Substitutions in a minibinder against galactoside O-acetyltransferase

The starting design was a three-helix minibinder of 66 residues, modelled across the strands and adjoining loops of galactoside O-acetyltransferase from Streptococcus. All structures here were predicted by computer, and each effect was calculated from the modelled interface rather than measured.

Target sequence: MFNELGENVYIEPPLNANWGGHFYKIGNNVYINYNSTMVDDTRITIGSHTMIGPNVTLIAGTHPLETQLRKEGYQYNLPVSIGENSWLGANVTVLPGVTIGNNVVVGANSLVTKDIPDNTLVMGSPAKIVTKLD

Starting design: MLEELDWLTEEQKEKLEHAMEIFKKNGMTDKMLKAFLKTLKKEKDKPEAMELIEEFIEEADMMERH

Structure prediction before any mutation:
């Protein structure tokens, strides 16, 4: 399995990934702090100059709520994308299918359940917009 | 710009300045650092601002140690 990595990407070990056979795409000048988890049943994208805090979990896949589909082994592949110039604080969890935009700050211990527009500060579980970043 | 954060103690300003240097060395752009400081000033009366400052400083300490 091959990952697409830009220049000056630093990943502090350990990195926990389930290796679902999909590519990561990581831009230039990215720092991923230790003990991050990537459930990569589909593509995870991280833009240039984005800082990922320790113990961050990115989940690119989920299972149906319907019992019969779970018995049959169905799974939804929902990619996770994080834009450029963003900072995810420690212990942030990003749910499947979420797109976090450019120039976003996610406060520590936040649970990101929905897309985050560019130029915003969000915090909380579930994460809510606190203000715009100028 | 740090001087504009006048509700912070001198110790807090020193820690924040150091954290900014660590984040910058590890890829954070000057644009984001400036936006971050401007946002801290705008939101100074909300607990989220101090919470974010503390998180930023703590994360920089982790990067420096590991």
């Amino acid at each position: 399995m091959f990952n697409e990595l830009g220049e000056n990407v630093y990943i502090e070990p350990p990195l926990n990934a389930n290796w679902g056979g999909h590519f990561y795409k990581i831009g230039n000048n990215v720092y991923i702090n230790y003990n991050s988890t990537m459930v990569d049943d589909t593509r995870i994208t991280i833009g240039s100059h984005t800082m990922i805090g320790p113990n961050v979990t990115l989940i690119a896949g989920t299972h149906p709520l319907e019992t019969q589909l779970r018995k049959e082994g169905y799974q939804y592949n929902l990619p996770v994308s994080i834009g450029e110039n963003s900072w995810l604080g420690a212990n942030v969890t990003v749910l499947p299918g979420v797109t976090i935009g450019n120039n976003v700050v996610v406060g520590a211990n936040s649970l990101v359940t929905k897309d985050i527009p560019d130029n915003t500060l969000v915090m909380g579980s579930p994460a809510k917009i606190v203000t715009k970043l100028d | 710009m740090l001087e504009e954060l006048d509700w912070l103690t001198e110790e807090q300003k020193e820690k924040l300045e150091h954290a900014m240097e660590i984040f910058k060395k590890n890829g954070m752009t000057d644009k984001m650092l400036k936006a971050f400081l401007k946002t801290l000033k705008k939101e100074k009366d909300k607990p989220e601002a101090m919470e974010l400052i503390e998180e930023f400083i703590e994360e920089a300490d982790m990067m420096e140690r590991h």

The binder gathered F23, M28, F36, L52 and F56 around target W87, forming a hydrophobic center that extended to target M51 and L121. On one side, binder K42 and E43 in helix 2 hydrogen-bonded to target T131. Helix 3 ran from target M123 past A108 and P54, bringing the binder's terminal H66 against target E12 and Y34. This design served as the current lead until a mutant improved on it.

The first mutant combined E48D and L52K in helix 3, and the predicted effect was strongly negative. E48 had rested on target M123 and V130, and L52 on target W87 and L121. The mutant could not be placed reliably. Burying a charged lysine on that nonpolar surface was a plausible cause, although the shorter aspartate may also have contributed.

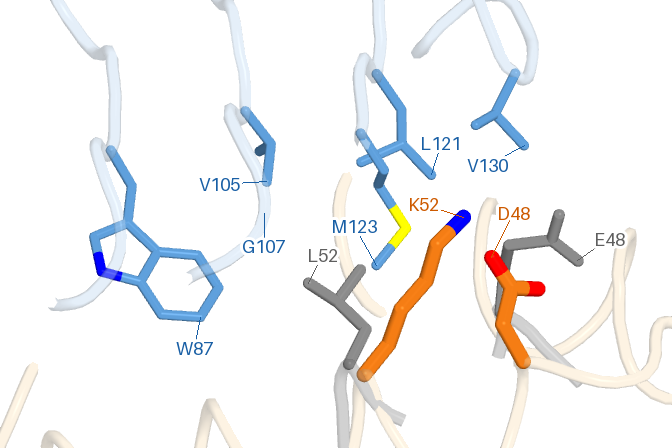
L52K and E48D are laid onto the earlier pose near target W87, L121, M123 and V130, with old side chains gray, new ones orange and target residues blue. Here and below, any dashes link polar atoms that lie close in one sampled model; a bond that most other predictions lack is treated as absent in the text.

Pairing T29S with E55D had a positive predicted effect. In the loop after helix 1, T29 had touched target H49 and hydrogen-bonded to target N85, whereas serine only grazed N85. In helix 3, D55 stayed against target A108 without the backbone hydrogen bond that glutamate had made. Elsewhere, binder G27 lost its bond to target H49, binder M32 moved from target N103 and V105 onto W87, and binder E59 gained contact with target G89 and a hydrogen bond to the backbone of target A90. The smaller side chains may have let the binder settle differently, but neither could be credited alone. This mutant became the current lead.

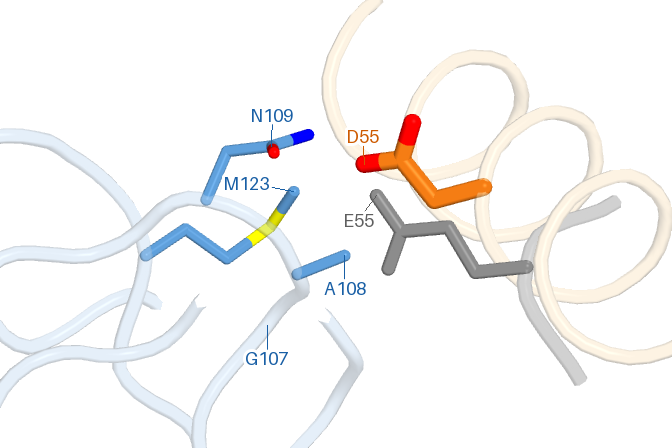
E55D is shown with target G107, A108, N109 and M123.

For K31P with T39S, both in helix 2, the predicted effect was strongly negative. K31 had no lasting contact with the target, while T39 had leaned on target L133. No dependable binding arrangement emerged. Proline may have disturbed the helix, and serine lacked a methyl group that could pack against leucine.

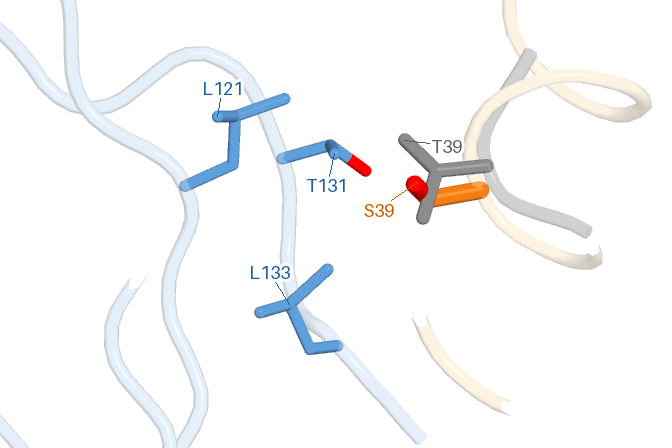
T39S is shown beside target L121, T131 and L133.

The substitution K38V gave a negative predicted effect. In the current lead, this helix 2 lysine formed a salt bridge with target D134. Valine, short and uncharged, made no persistent contact, so the missing charge pair was a likely cause.

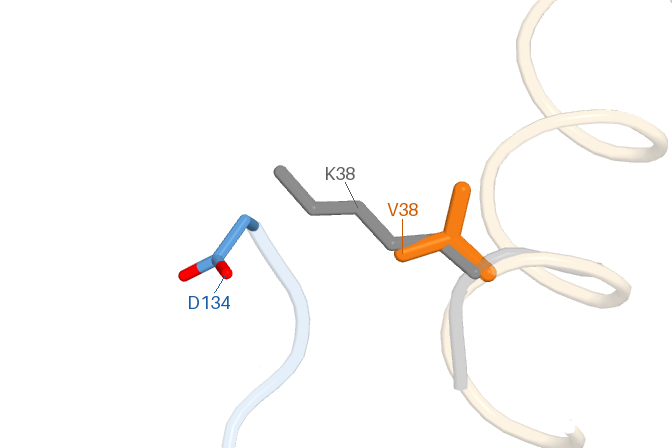
K38V is shown with target D134.

With N26Y in helix 1, the predicted effect was essentially neutral. Asparagine had hydrogen-bonded to target Y31 and N33, whereas tyrosine kept only the packing on Y31. The binder shifted, restoring the bond from its G27 to target H49 and returning its M32 from target W87 to N103 and V105, while helix 3 lost some contact with target M123 and V130. Gains and losses apparently balanced, and the substitution was not kept.

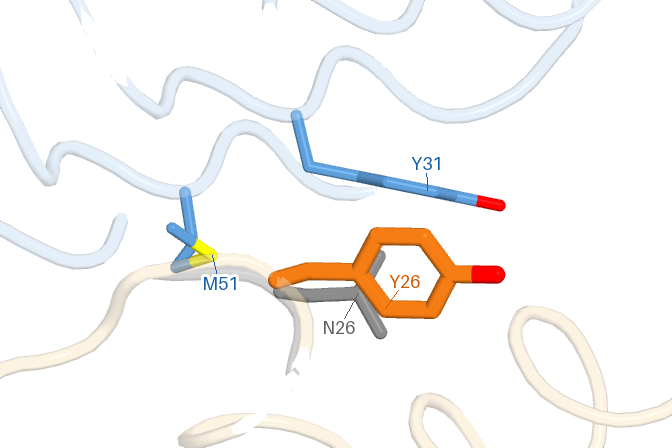
N26Y is shown near target Y31 and M51, with the old binder laid onto the new pose.

Introducing E59D and M62E into helix 3 produced a large negative predicted effect. Both original residues had lain against target P54 and A90, with E59 also bonding to the A90 backbone. The mutant's position was uncertain. Aspartate may have been too short for that bond, and glutamate at position 62 brought charge to a small nonpolar patch.

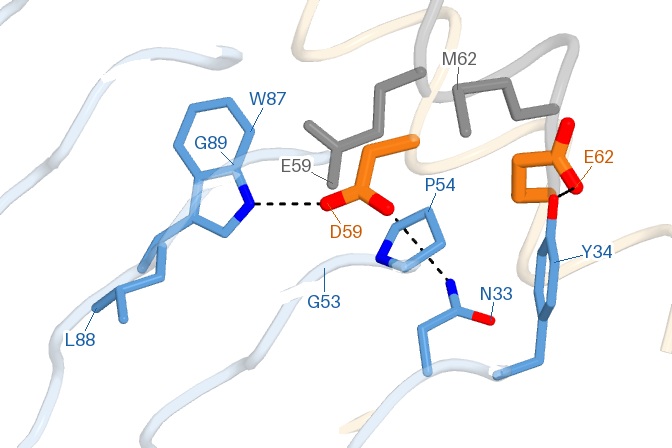
E59D and M62E are shown among target Y34, P54, W87 and G89.

When E59D was combined with M32L, the predicted effect was negative. D59 hydrogen-bonded to target W87 in place of the glutamate's contacts with target P54, G89 and A90. In helix 2, M32 had spanned target N85, S86 and W87, but leucine touched only S86. Reduced reach at either position could have accounted for the result.

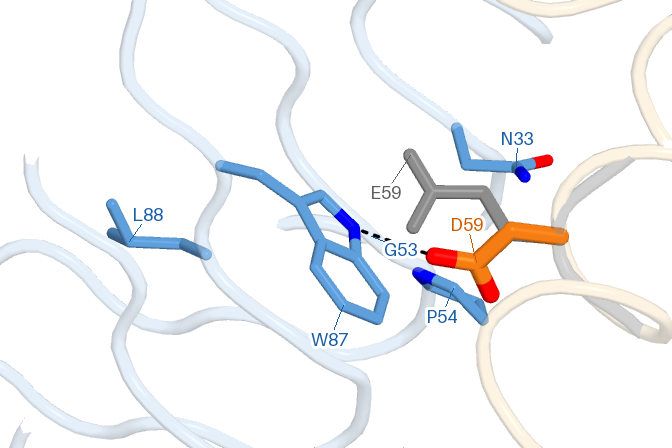
E59D is shown near target G53, P54 and W87, with the old binder laid onto the new pose.

On its own, K31P had a negative predicted effect. Neither lysine nor proline held a contact with the target, though the distant binder H66 lost its hydrogen bond to the backbone of target P13. The cost was probably indirect, since proline lacks the amide hydrogen used in helical bonding. The larger loss in the earlier double mutant suggested that T39S had added to the damage.

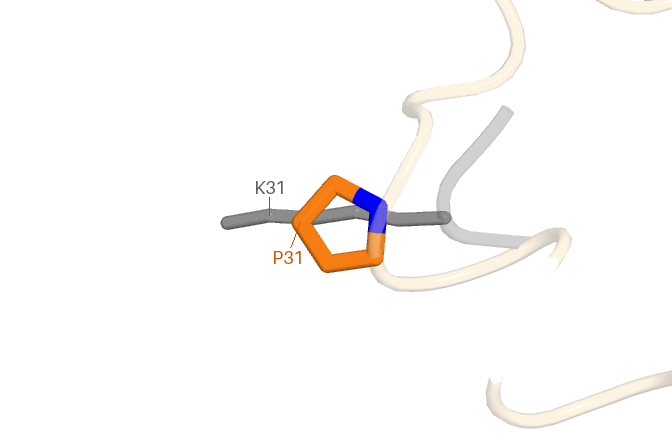
K31P is shown with no target residue near enough to draw.

The predicted effect of K38I was strongly negative. Like valine, isoleucine gave up the salt bridge to target D134. Binder M32 also left target W87, and binder H66 lost its bond to target P13. Both replacements for K38 were beta-branched, a shape that suits helices less well than lysine, but the local contacts did not explain why isoleucine fared worse.

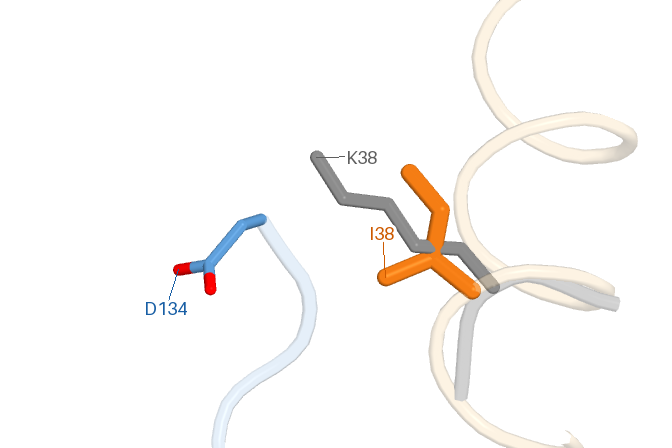
K38I is shown with target D134.

A mutant carrying F36Q and M63F showed a large negative predicted effect. F36 in helix 2 had packed against target W87, and M63 in helix 3 against target N33 and P54. No trustworthy model of the complex resulted. Glutamine may have weakened the hydrophobic center, while a rigid ring may have fitted poorly where flexible methionine had lain.

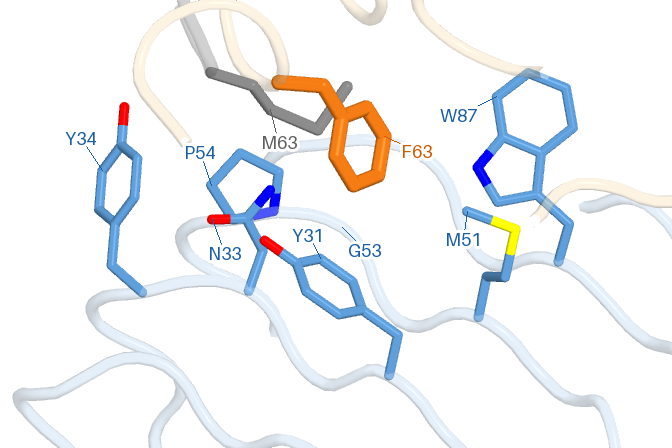
M63F is shown among target Y31, N33, M51, P54 and W87.

For G27T together with M32N, the predicted effect was strongly negative. G27 in the loop had only brushed target Y31 and M51, while M32 had covered target N85 through W87. The mutant found no well-defined position. Threonine may have restricted a turn that relied on glycine's flexibility, and asparagine was a short, polar replacement for a side chain that lay on tryptophan.

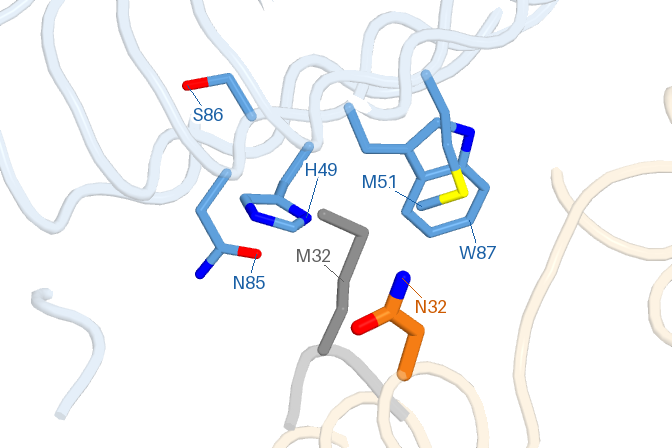
M32N is shown with target H49, M51, N85, S86 and W87.

M32F and D61E together had a negative predicted effect. Phenylalanine touched target N85 and V105 but not W87, and binder position 61 made no regular contact before or after. Binder M28 also left target W87, while binder E59 turned toward it, losing its contact with target G89 and its bond to target A90. The bulky ring may have driven this rearrangement, although D61E was not tested separately.

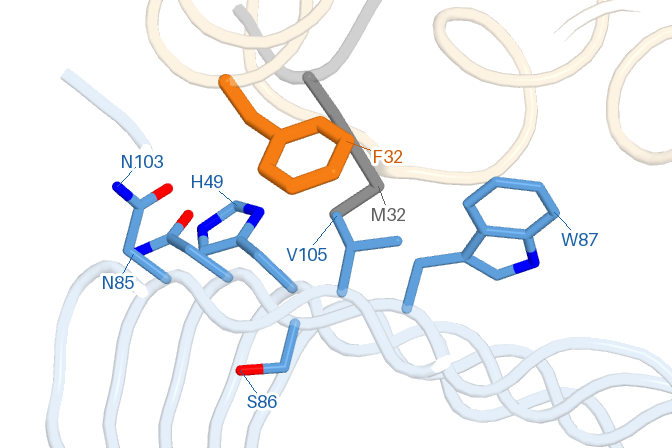
M32F is shown near target N85, W87, N103 and V105.

Combining L52Y with H66Q led to a strongly negative predicted effect. L52 had sat on target L121 and M123. H66 had packed against target E12 and Y34 and hydrogen-bonded to E12 and the backbone of target P13. With no reliable placement for the mutant, crowding by tyrosine and loss of the histidine ring both remained possible causes.

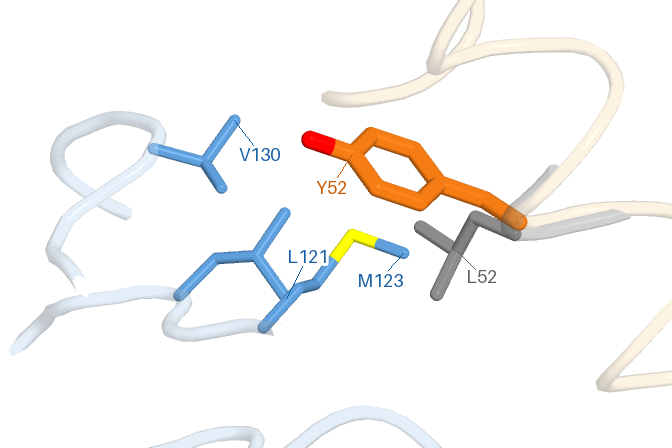
L52Y is laid onto the earlier pose beside target L121, M123 and V130.

The predicted effect of T39Y with E59L was large and negative. T39 had contacted target L133, and E59 had bonded to the backbone of target A90. How the mutant would sit was unresolved. Leucine's side chain could not make that hydrogen bond, and tyrosine may have been too large for the threonine's place.

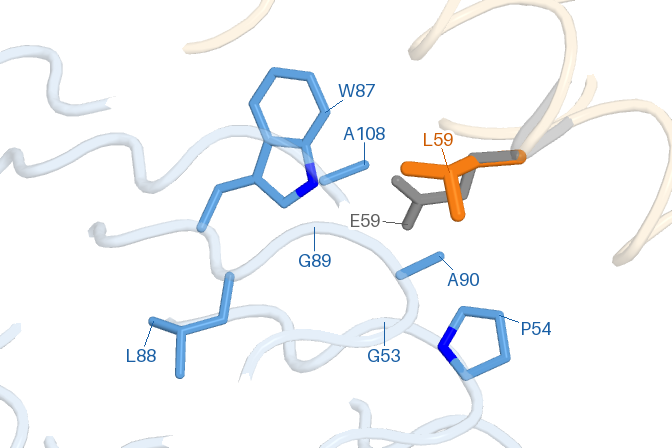
E59L is laid onto the earlier pose near target P54, W87, G89 and A90.

At the binder's C terminus, H66I had a strongly negative predicted effect. Isoleucine still touched target Y34 but lost the hydrogen bonds to target E12 and P13. Binder M62 also lost its backbone bond to target Y34 and its contact with target A90, and binder M32 slipped from target W87 to V105. Nonpolar packing apparently could not replace histidine's polar attachments.

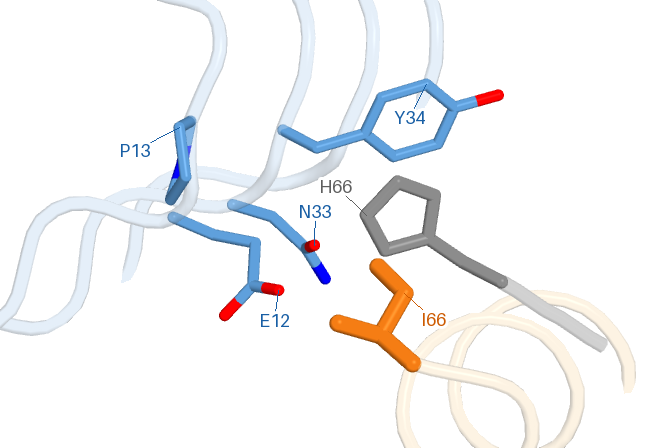
H66I is shown with target E12, P13, N33 and Y34.

In helix 2, E43M had a strongly positive predicted effect. Glutamate had touched and hydrogen-bonded to target T131. Methionine kept the packing there and also reached target L121, the nonpolar residue already contacted by binder L52. Extending this hydrophobic patch, and perhaps removing a charge from its edge, seemed to outweigh the loss of the hydrogen bonds from both E43 and binder K42 to target T131. This mutant became the current lead, retaining T29S and E55D.

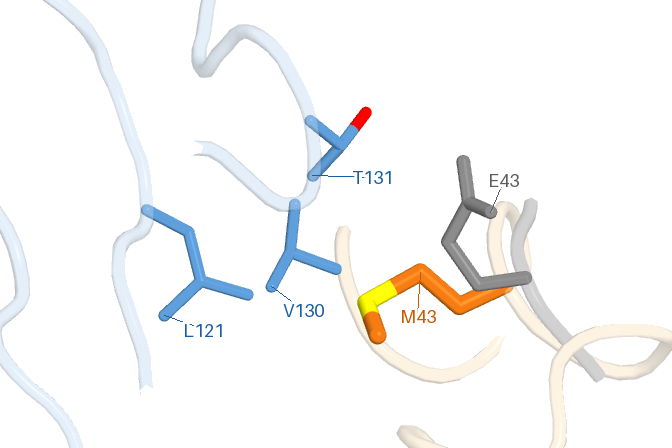
E43M is shown with target L121, V130 and T131.

The loop substitution M28H gave a negative predicted effect. Histidine preserved methionine's contacts with target M51 and W87 and added a hydrogen bond to W87. However, binder F23 lost contact with target M51 as binder M32 gained it, and binder H66 lost its bond to target P13. The added hydrogen bond may not have repaid the cost of placing a polar ring in the hydrophobic center.

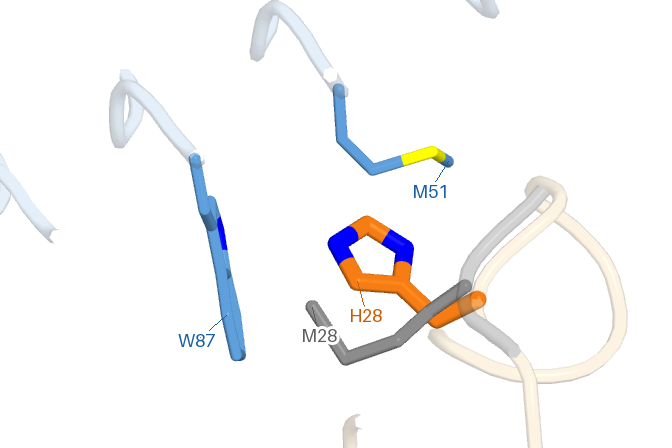
M28H is shown beside target M51 and W87.

For E59M, the predicted effect was strongly negative. Glutamate had fitted against target P54, G89 and A90, and the mutant could not be positioned with any certainty. Methionine offered similar length without the carboxylate that bonded to the target backbone. This single substitution suggested that reach alone was insufficient, in keeping with the double mutants, whose aspartate or leucine had also fared poorly.

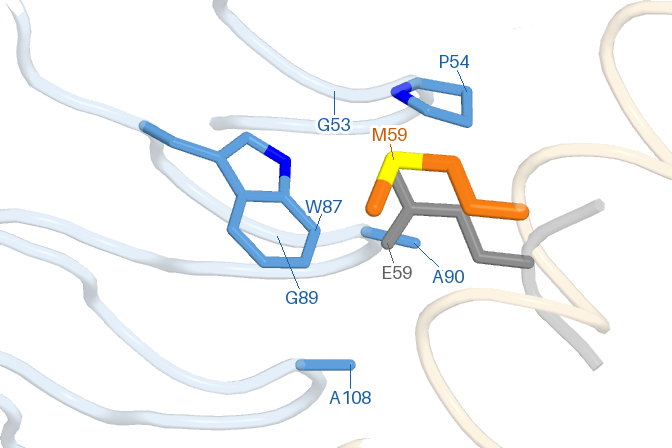
E59M is shown among target P54, W87, G89, A90 and A108.

H66V produced a large negative predicted effect. Valine kept none of histidine's contacts with target E12, P13 and Y34, and a new contact between binder M63 and target M51 did not compensate. As with isoleucine, a branched hydrocarbon appeared ill suited to this polar edge.

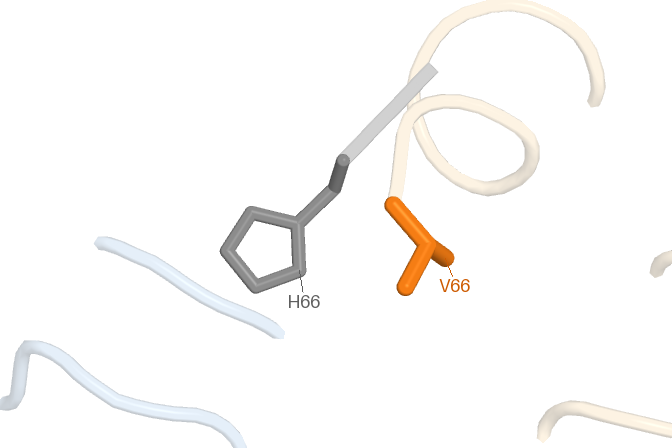
H66V is shown with the old binder laid onto the new pose and no target residue near enough to draw.

The best design overall therefore carried T29S, E43M and E55D. Its predicted improvement over the starting design was large, and its interface was modelled with confidence.

Final design: MLEELDWLTEEQKEKLEHAMEIFKKNGMSDKMLKAFLKTLKKMKDKPEAMELIEDFIEEADMMERH

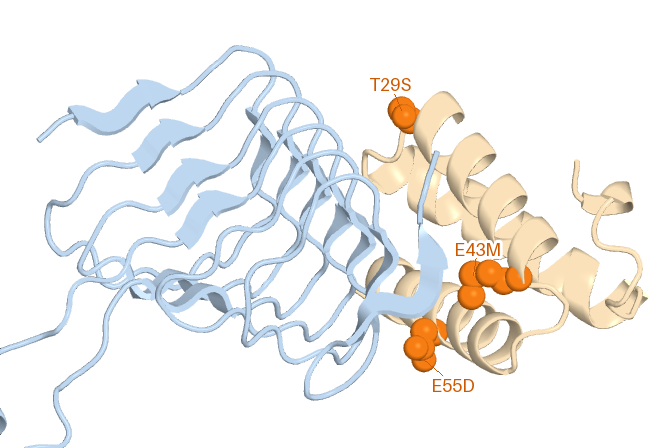
The final complex is shown with the target pale blue, the binder pale orange and the side chains changed by T29S, E43M and E55D as orange spheres.

Against this target, the predictions favored a hydrophobic center with specific polar contacts around it. Binder F23, M28, M32, F36 and F56 covered target W87, with flexible methionine preferred at positions 28 and 32, although position 32 was changed only alongside other substitutions. Binder M43 and L52 covered the neighboring patch at target L121, where replacing a charged residue with methionine gave the clearest single gain. The smaller S29 and D55 were favored as a pair.

Among the binder's polar positions, the predictions favored glutamate at 59, with the length and chemistry to bond to the backbone of target A90, and histidine at 66, to bond to target E12 and P13 while resting on Y34. Lysine was preferred at 38, although its salt bridge to target D134 was not among the final contacts. The changes to avoid were nonpolar replacements at these polar positions, proline at binder position 31, and polar or charged side chains in the cluster around target W87.